The starting design is a 69-residue minibinder that lays two helices against ribosome-binding factor A from Elusimicrobiota. All structures and binding outcomes described here are predictions, with no experimental measurements behind them.

Target sequence: MIDRIKRLEALFLEEISTIISKMISTGSFKGFVTITGVRISKDLRTAQVRYSVFGSVEDRITTQEKLSILRSEIGAMLRHRLHLKRIPSFTFVYDDTPEKASKVETIFSVIEKEKNADK

Starting binder sequence: QPKPSRRTYRRWLREIAKYKKKLRKAAKKSGGEYAALFRLMIRELSKMYREIKKNLKKAIANGDPDEDQ

Predicted starting complex, target first:
């Protein structure tokens, strides 16, 4: 049982990451989004999709809004790719663990400086 | 949102390469679960890199603009 849920979580992470990467590659998102985890409820009805954003604080806010708007479309693409009639109802949750754990503020701030200079 | 120019695609590839380099350094300094998180993020950025490179190759073949319109 737990092994099946873990496999589904890994599958969801891989497929959602692929969908997001394709959307980014066509210019649908500003900022680079990485999926850092998927947690599916034990009853298989709900899921949380954790993500992080490379870029400015504005890119993070814009990305959060874009993901909320696109959630239905991403869900439909996921169902199609997995040949599933049903998937857990999922939400996107920002994951600030990479920022806190790495103390790699310069990774995120370097992009912020470059974007400001382009303005 | 308009389709990215070839110049924009090249810039994104450079940015991703820079992010991956910084994440690799962070992964070497980190242990356990944090290193695994950074390696996951590197893998995700590599996937993104491949998609952007594919779209740049298509843009070149299609004669898409060098500059954003």
């Amino acid at each position: 049982m737990i092994d099946r849920i873990k496999r589904l979580e890994a599958l969801f992470l891989e497929e959602i990451s692929t969908i997001i990467s394709k959307m980014i590659s066509t210019g649908s998102f500003k900022g680079f989004v990485t999926i850092t985890g998927v947690r599916i409820s034990k009853d298989l009805r709900t899921a949380q999709v954790r993500y992080s954003v490379f870029g400015s604080v504005e890119d993070r806010i814009t990305t959060q809004e874009k993901l909320s708007i696109l959630r239905s479309e991403i869900g439909a693409m996921l169902r199609h790719r997995l040949h599933l009639k049903r998937i857990p109802s999922f939400t996107f949750v920002y994951d600030d663990t990479p920022e806190k754990a790495s103390k790699v503020e310069t990774i995120f701030s370097v992009i912020e400086k470059e974007k400001n200079a382009d303005k | 949102q308009p389709k990215p120019s070839r110049r924009t695609y090249r810039r994104w590839l450079r940015e991703i390469a820079k992010y991956k380099k910084k994440l690799r350094k962070a992964a070497k300094k980190s242990g356990g679960e944090y290193a695994a998180l950074f390696r996951l993020m590197i893998r995700e950025l590599s996937k993104m890199y491949r998609e952007i490179k594919k779209n740049l190759k298509k843009a070149i073949a299609n004669g898409d603009p060098d500059e954003d319109q």

In the binder's first helix, Trp12, Glu15, Ile16 and Tyr19 gather around target Phe32, while Tyr19 and Leu23 meet target Phe54. The second helix crosses the target's strands at Thr34, Thr36 and Phe54. Its early turns rest near target Pro98, and its later turns follow the target helix that carries Ser21 and Ser25. Each variant is made from, and compared with, the best design so far, termed the incumbent.

## Position 45

The model indicates that mutating leucine 45 to tyrosine greatly weakens the interface. Leu45, in the second helix, sits against target Thr34 and Phe54, whereas the variant cannot be placed on the target reliably. The larger, hydroxyl-bearing ring probably does not fit against these strands, and leucine stays.

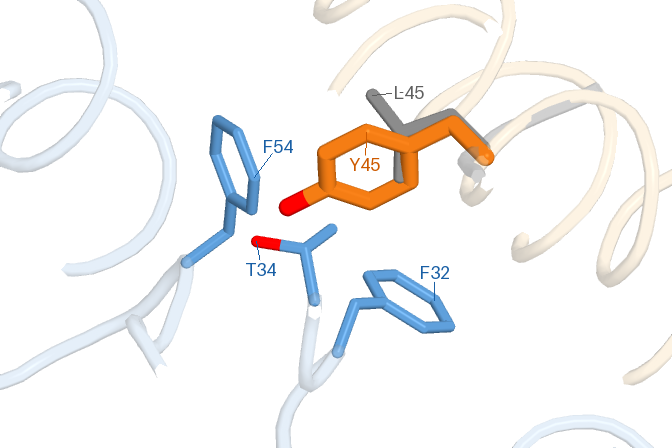
Leucine 45 to tyrosine, overlaid on the incumbent's pose near target Phe32, Thr34 and Phe54, with the old side chain gray, the new one orange and target residues blue. These views use one predicted model apiece and draw its polar contacts as dashes; a bond that most other predictions lack is treated as absent in the text.

## Position 30

For serine 30 to alanine, predicted binding improves. Neither side chain makes a lasting target contact from this loop, although binder Met48 gains packing against target Ser21 and Thr34. The benefit is presumably indirect, perhaps because alanine favors helical structure at the end of the first helix. This variant becomes the incumbent.

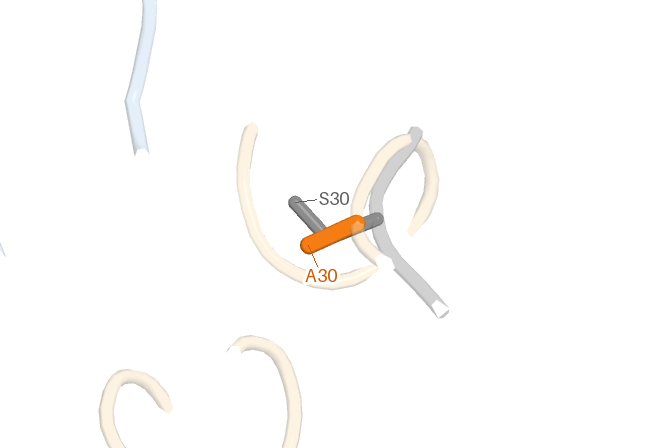
Serine 30 to alanine, with no target residue near enough to draw.

## Position 14

Mutating arginine 14 to lysine brings essentially no change in computed binding. Arg14, in the first helix, forms a salt bridge with target Asp118 that lysine does not maintain. That pairing appears to contribute little, as is common for exposed charges. The incumbent stands.

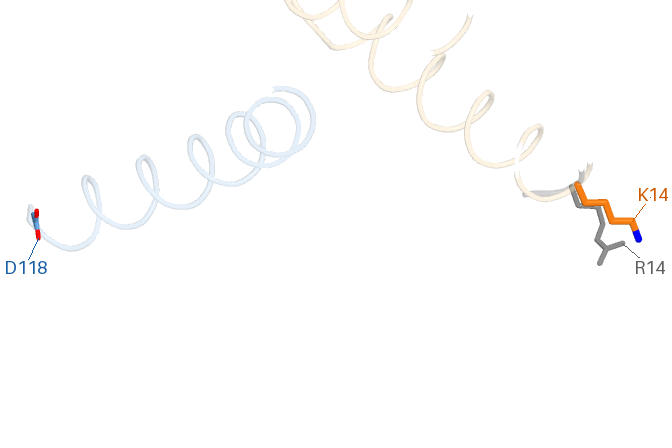
Arginine 14 to lysine, shown with target Asp118.

## Position 9

With tyrosine 9 mutated to asparagine, the binder's predicted hold loosens sharply. Tyr9 only grazes target Ser25, yet the variant has no dependable bound arrangement. So marginal a contact does not explain the loss, though asparagine's low helix propensity might unsettle the first helix. Tyrosine is retained.

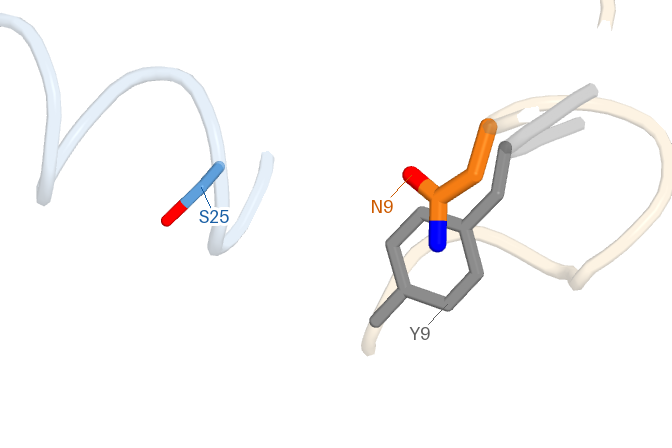
Tyrosine 9 to asparagine, shown with target Ser25.

## Position 22

According to the model, lysine 22 to alanine weakens the interface. Both residues touch target Ile107 from the first helix, and the losses appear in the second. Binder Glu44 leaves target Ser17, Met48 leaves target Phe32, and Lys47 loses its hydrogen bond to the backbone of target Glu14. Shortening the side chain may shift how the binder sits, and the mutation is not kept.

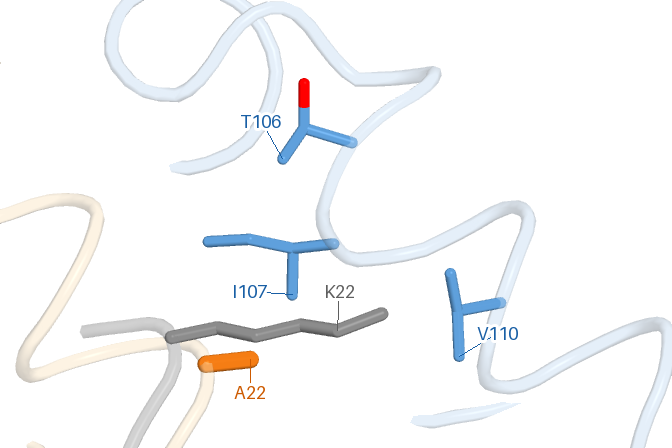
Lysine 22 to alanine, beside target Thr106, Ile107 and Val110.

## Position 38

In the case of phenylalanine 38 to tyrosine, predicted binding suffers badly. Phe38, in the second helix, nestles against target Pro98, Ala101 and Ser102. Tyrosine keeps only Pro98, adding a hydrogen bond to its backbone, while binder Met48 loses target Thr34. Accommodating the hydroxyl seems to cost more in packing than the bond repays, so phenylalanine remains.

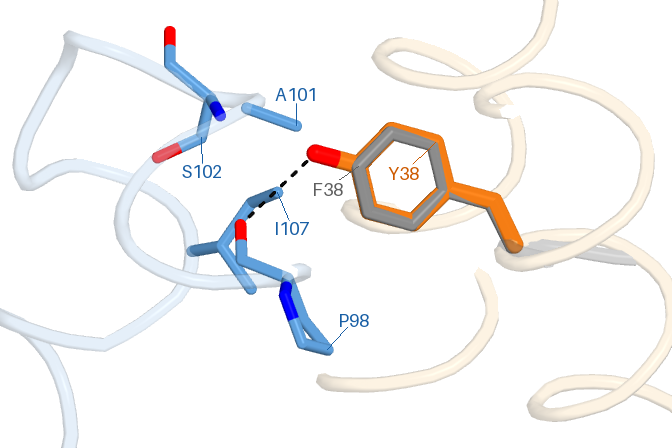
Phenylalanine 38 to tyrosine, among target Pro98, Ala101, Ser102 and Ile107.

## Position 9 revisited

The computed change for tyrosine 9 to histidine is a decrease in binding. Histidine brushes target Ser25 as tyrosine does, and binder Glu44 even gains a hydrogen bond to target Ser17, so the contacts leave the decline unexplained. Both replacements at this position are consistent with a large aromatic ring supporting the binder's own structure. Tyr9 stays.

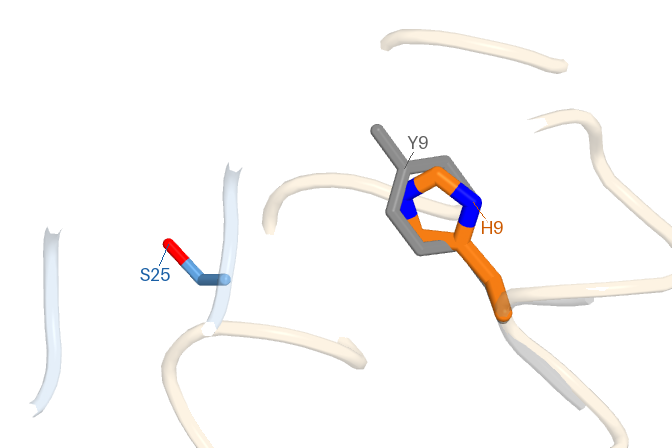
Tyrosine 9 to histidine, shown with target Ser25.

## Position 40

With leucine 40 mutated to phenylalanine, the modelled grip slackens greatly. Leucine fits against target Leu13 and Thr36, whereas the ring merely skims these residues and target Thr34 and Ile35. Along the second helix, Leu37 loses target Thr36, and Glu44 loses both target Ser17 and its bond to the backbone of target Ile35. The rigid ring may prop the helix away from the strand, and it is not adopted.

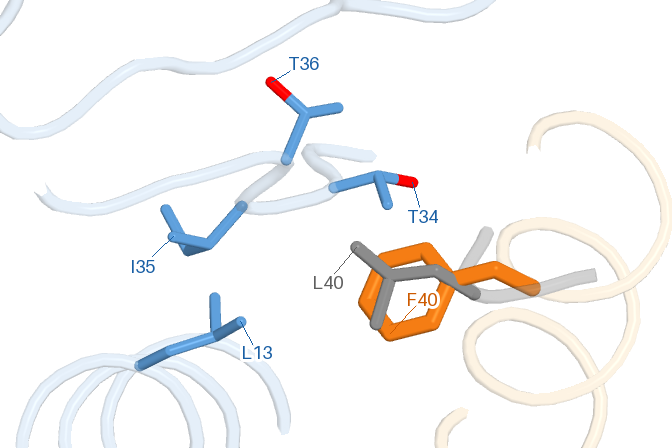
Leucine 40 to phenylalanine, facing target Leu13, Thr34, Ile35 and Thr36.

## Position 18

The model predicts that lysine 18 to histidine strengthens the interface. In the incumbent, this first-helix lysine only just reaches target Glu114, and histidine has no persistent partner. Elsewhere, binder Lys29 gains contact with target Glu105, and binder Glu44 hydrogen-bonds to target Ser17, suggesting an indirect benefit. His18 joins Ala30 in the incumbent.

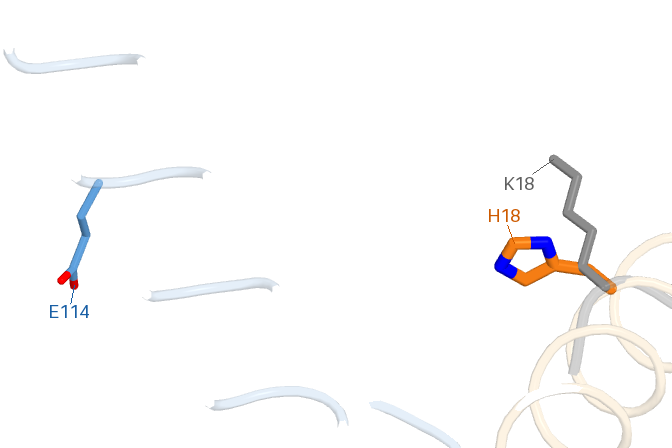
Lysine 18 to histidine, shown with target Glu114.

## Position 51

As for glutamate 51 to leucine, predicted binding is largely unaffected. Either side chain lies against target Ser21 and Lys22, so this second-helix site appears not to require a charge. Binder Glu44 and Lys47 lose contacts around target Glu14 and Ser17 without evident net cost. The incumbent keeps Glu51.

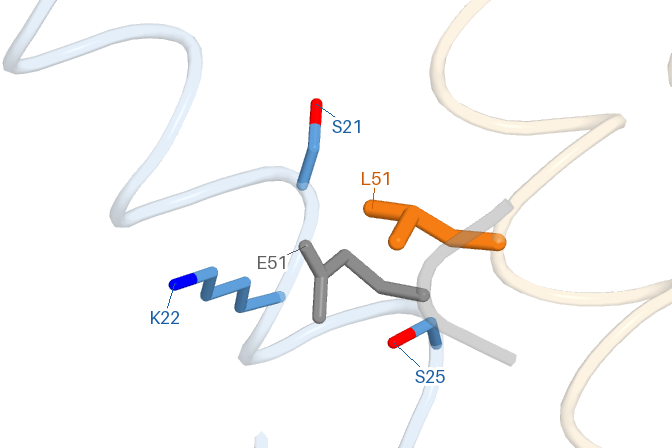
Glutamate 51 to leucine, beside target Ser21, Lys22 and Ser25.

## Positions 40 and 52

Combining leucine 40 to serine with isoleucine 52 to histidine gives a large decrease in computed binding. Serine gives up leucine's contacts with target Leu13 and Thr36, while histidine retains target Ser25 and adds Ile24. Binder Lys47 also loses hydrogen bonds to target Glu14 and Ser17. Lost hydrophobic packing at position 40 is a plausible cause, but the two effects cannot be separated. Neither mutation is kept.

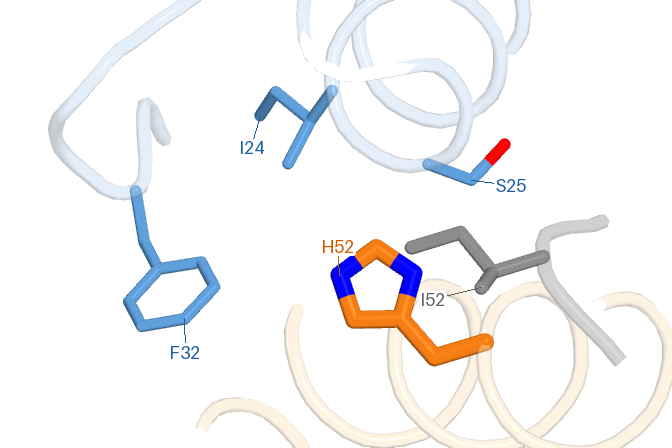
Isoleucine 52 to histidine, near target Ile24, Ser25 and Phe32.

## Position 19

With tyrosine 19 mutated to methionine, the binder's hold is expected to loosen. Methionine still meets target Phe32 and Phe54 and also reaches Ile111, but binder Trp12 and Lys29 lose target Gly27 and Glu105, respectively. A flat ring probably complements the two phenylalanines better than a flexible chain does. Tyr19 is retained.

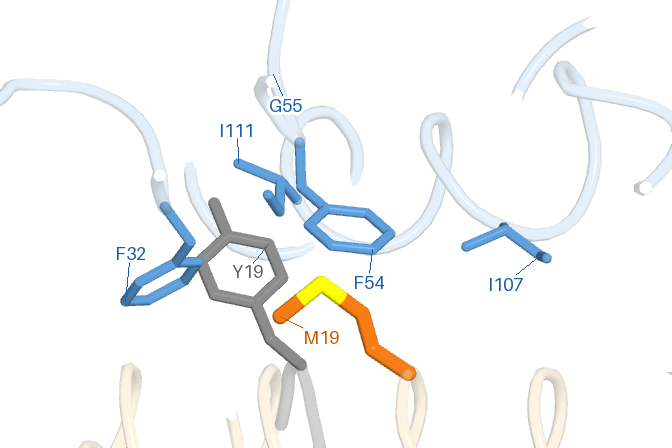
Tyrosine 19 to methionine, among target Phe32, Phe54, Ile107 and Ile111.

## Positions 37 and 40

In the model, leucine 37 to valine together with leucine 40 to lysine severely weakens the interface. The leucines jointly cover target Leu13, Thr36, Thr97 and Pro98, and without them no convincing placement emerges. Valine shortens one side chain and lysine brings charge to a packing site, so either or both could be responsible. The incumbent is unchanged.

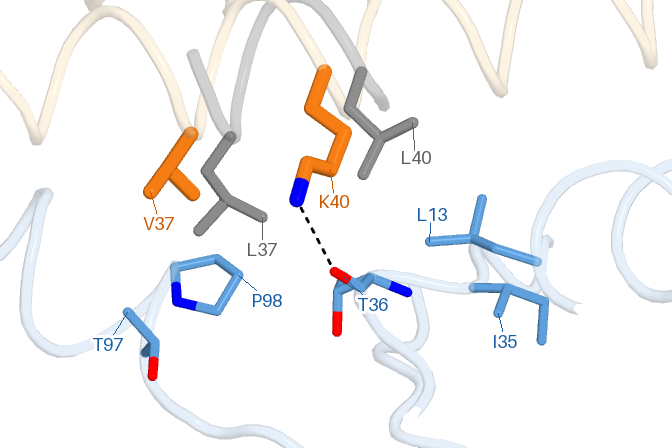
Leucine 37 to valine and leucine 40 to lysine, with target Leu13, Ile35, Thr36, Thr97 and Pro98.

## Position 25

For lysine 25 to arginine, predicted binding is about the same. This first-helix lysine has no stable target partner, and arginine makes only glancing contact with target Glu105. The exchange preserves charge at an apparently peripheral site and is not carried forward.

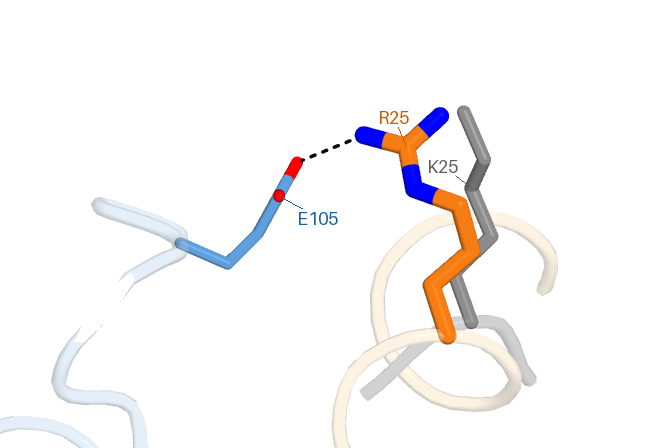
Lysine 25 to arginine, shown with target Glu105.

## Position 16

The computed effect of isoleucine 16 to methionine is a steep fall in binding. Both residues contact target Phe32, and binder Tyr19 gains target Ile111. However, binder Lys29 parts from target Glu105, and binder Glu44 loses its packing against target Ser17 and its bond to the Ile35 backbone. Isoleucine's compact, branched shape may help seat both helices, and it stays.

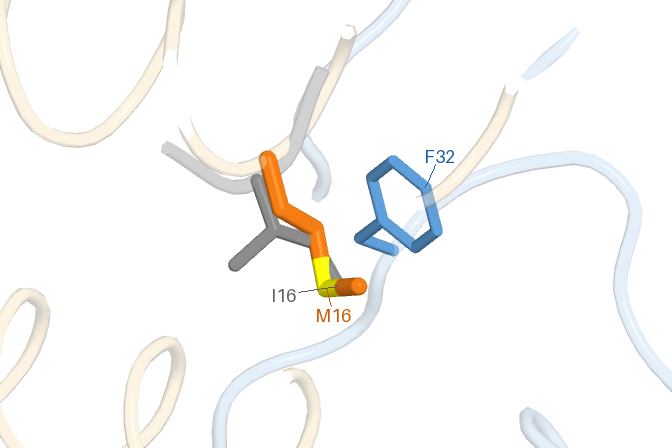
Isoleucine 16 to methionine, against target Phe32.

## Positions 47 and 48

With lysine 47 to methionine and methionine 48 to glutamine, the predicted hold tightens. Lys47's polar links to target Glu14, Ser17 and Thr18 give way to methionine packing against Thr18 and Ser21. Gln48 keeps target Ser21 and Ile24, but trades Phe32 and Thr34 for a hydrogen bond to the backbone of target Val33. Binder Tyr19, Lys22 and Met41 gain target Ile111, Ile107 and Phe108, respectively. An amide that satisfies a strand's backbone, flanked by nonpolar packing, may suit this surface, though neither mutation can be credited alone. Both are kept.

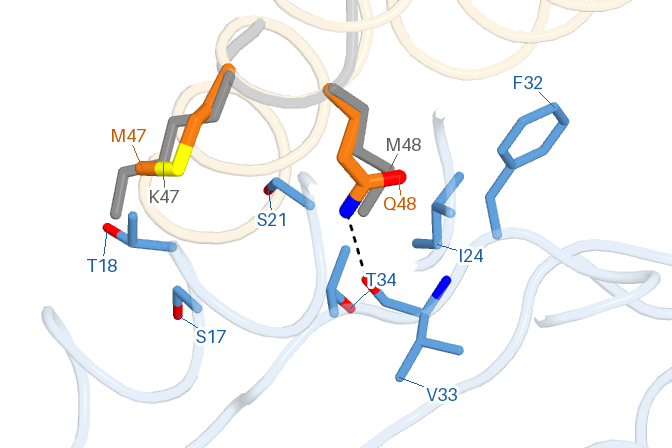
Lysine 47 to methionine and methionine 48 to glutamine, with target residues including Thr18, Ser21, Ile24 and Val33.

## What the target favors

The best design carries Ala30, His18, Met47 and Gln48. It is predicted to bind far better than the start, and its interface is modelled with confidence.

Final binder sequence: QPKPSRRTYRRWLREIAHYKKKLRKAAKKAGGEYAALFRLMIRELSMQYREIKKNLKKAIANGDPDEDQ

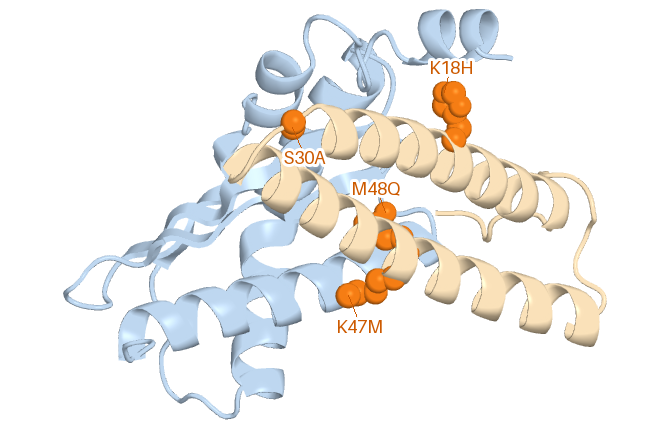
The final complex, with the target pale blue, the binder pale orange and side chains that differ from the start as orange spheres.

The predictions favor a closely fitted hydrophobic center. On the binder's first helix, this means branched Ile16 and aromatic Tyr19 at target Phe32. On the second, it means Phe38 beside target Pro98 and Ala101, with Leu37, Leu40, Met41 and Leu45 spanning target Thr34, Thr36 and Phe54. Alongside these, the preferred design pairs Met47 with Gln48 and bonds to the target's strand backbone through Glu44 and Gln48.

Binder Tyr9 and Lys22 are worth retaining, and Ala30 and His18 appear to help indirectly, whereas positions 14, 25 and 51 tolerate the mutations tried. The predictions argue against bulky rings at positions 40 and 45, a ring hydroxyl at 38, and methionine at 16 or 19. Small polar or charged residues at 40 also look unfavorable, although that evidence comes only from paired mutations.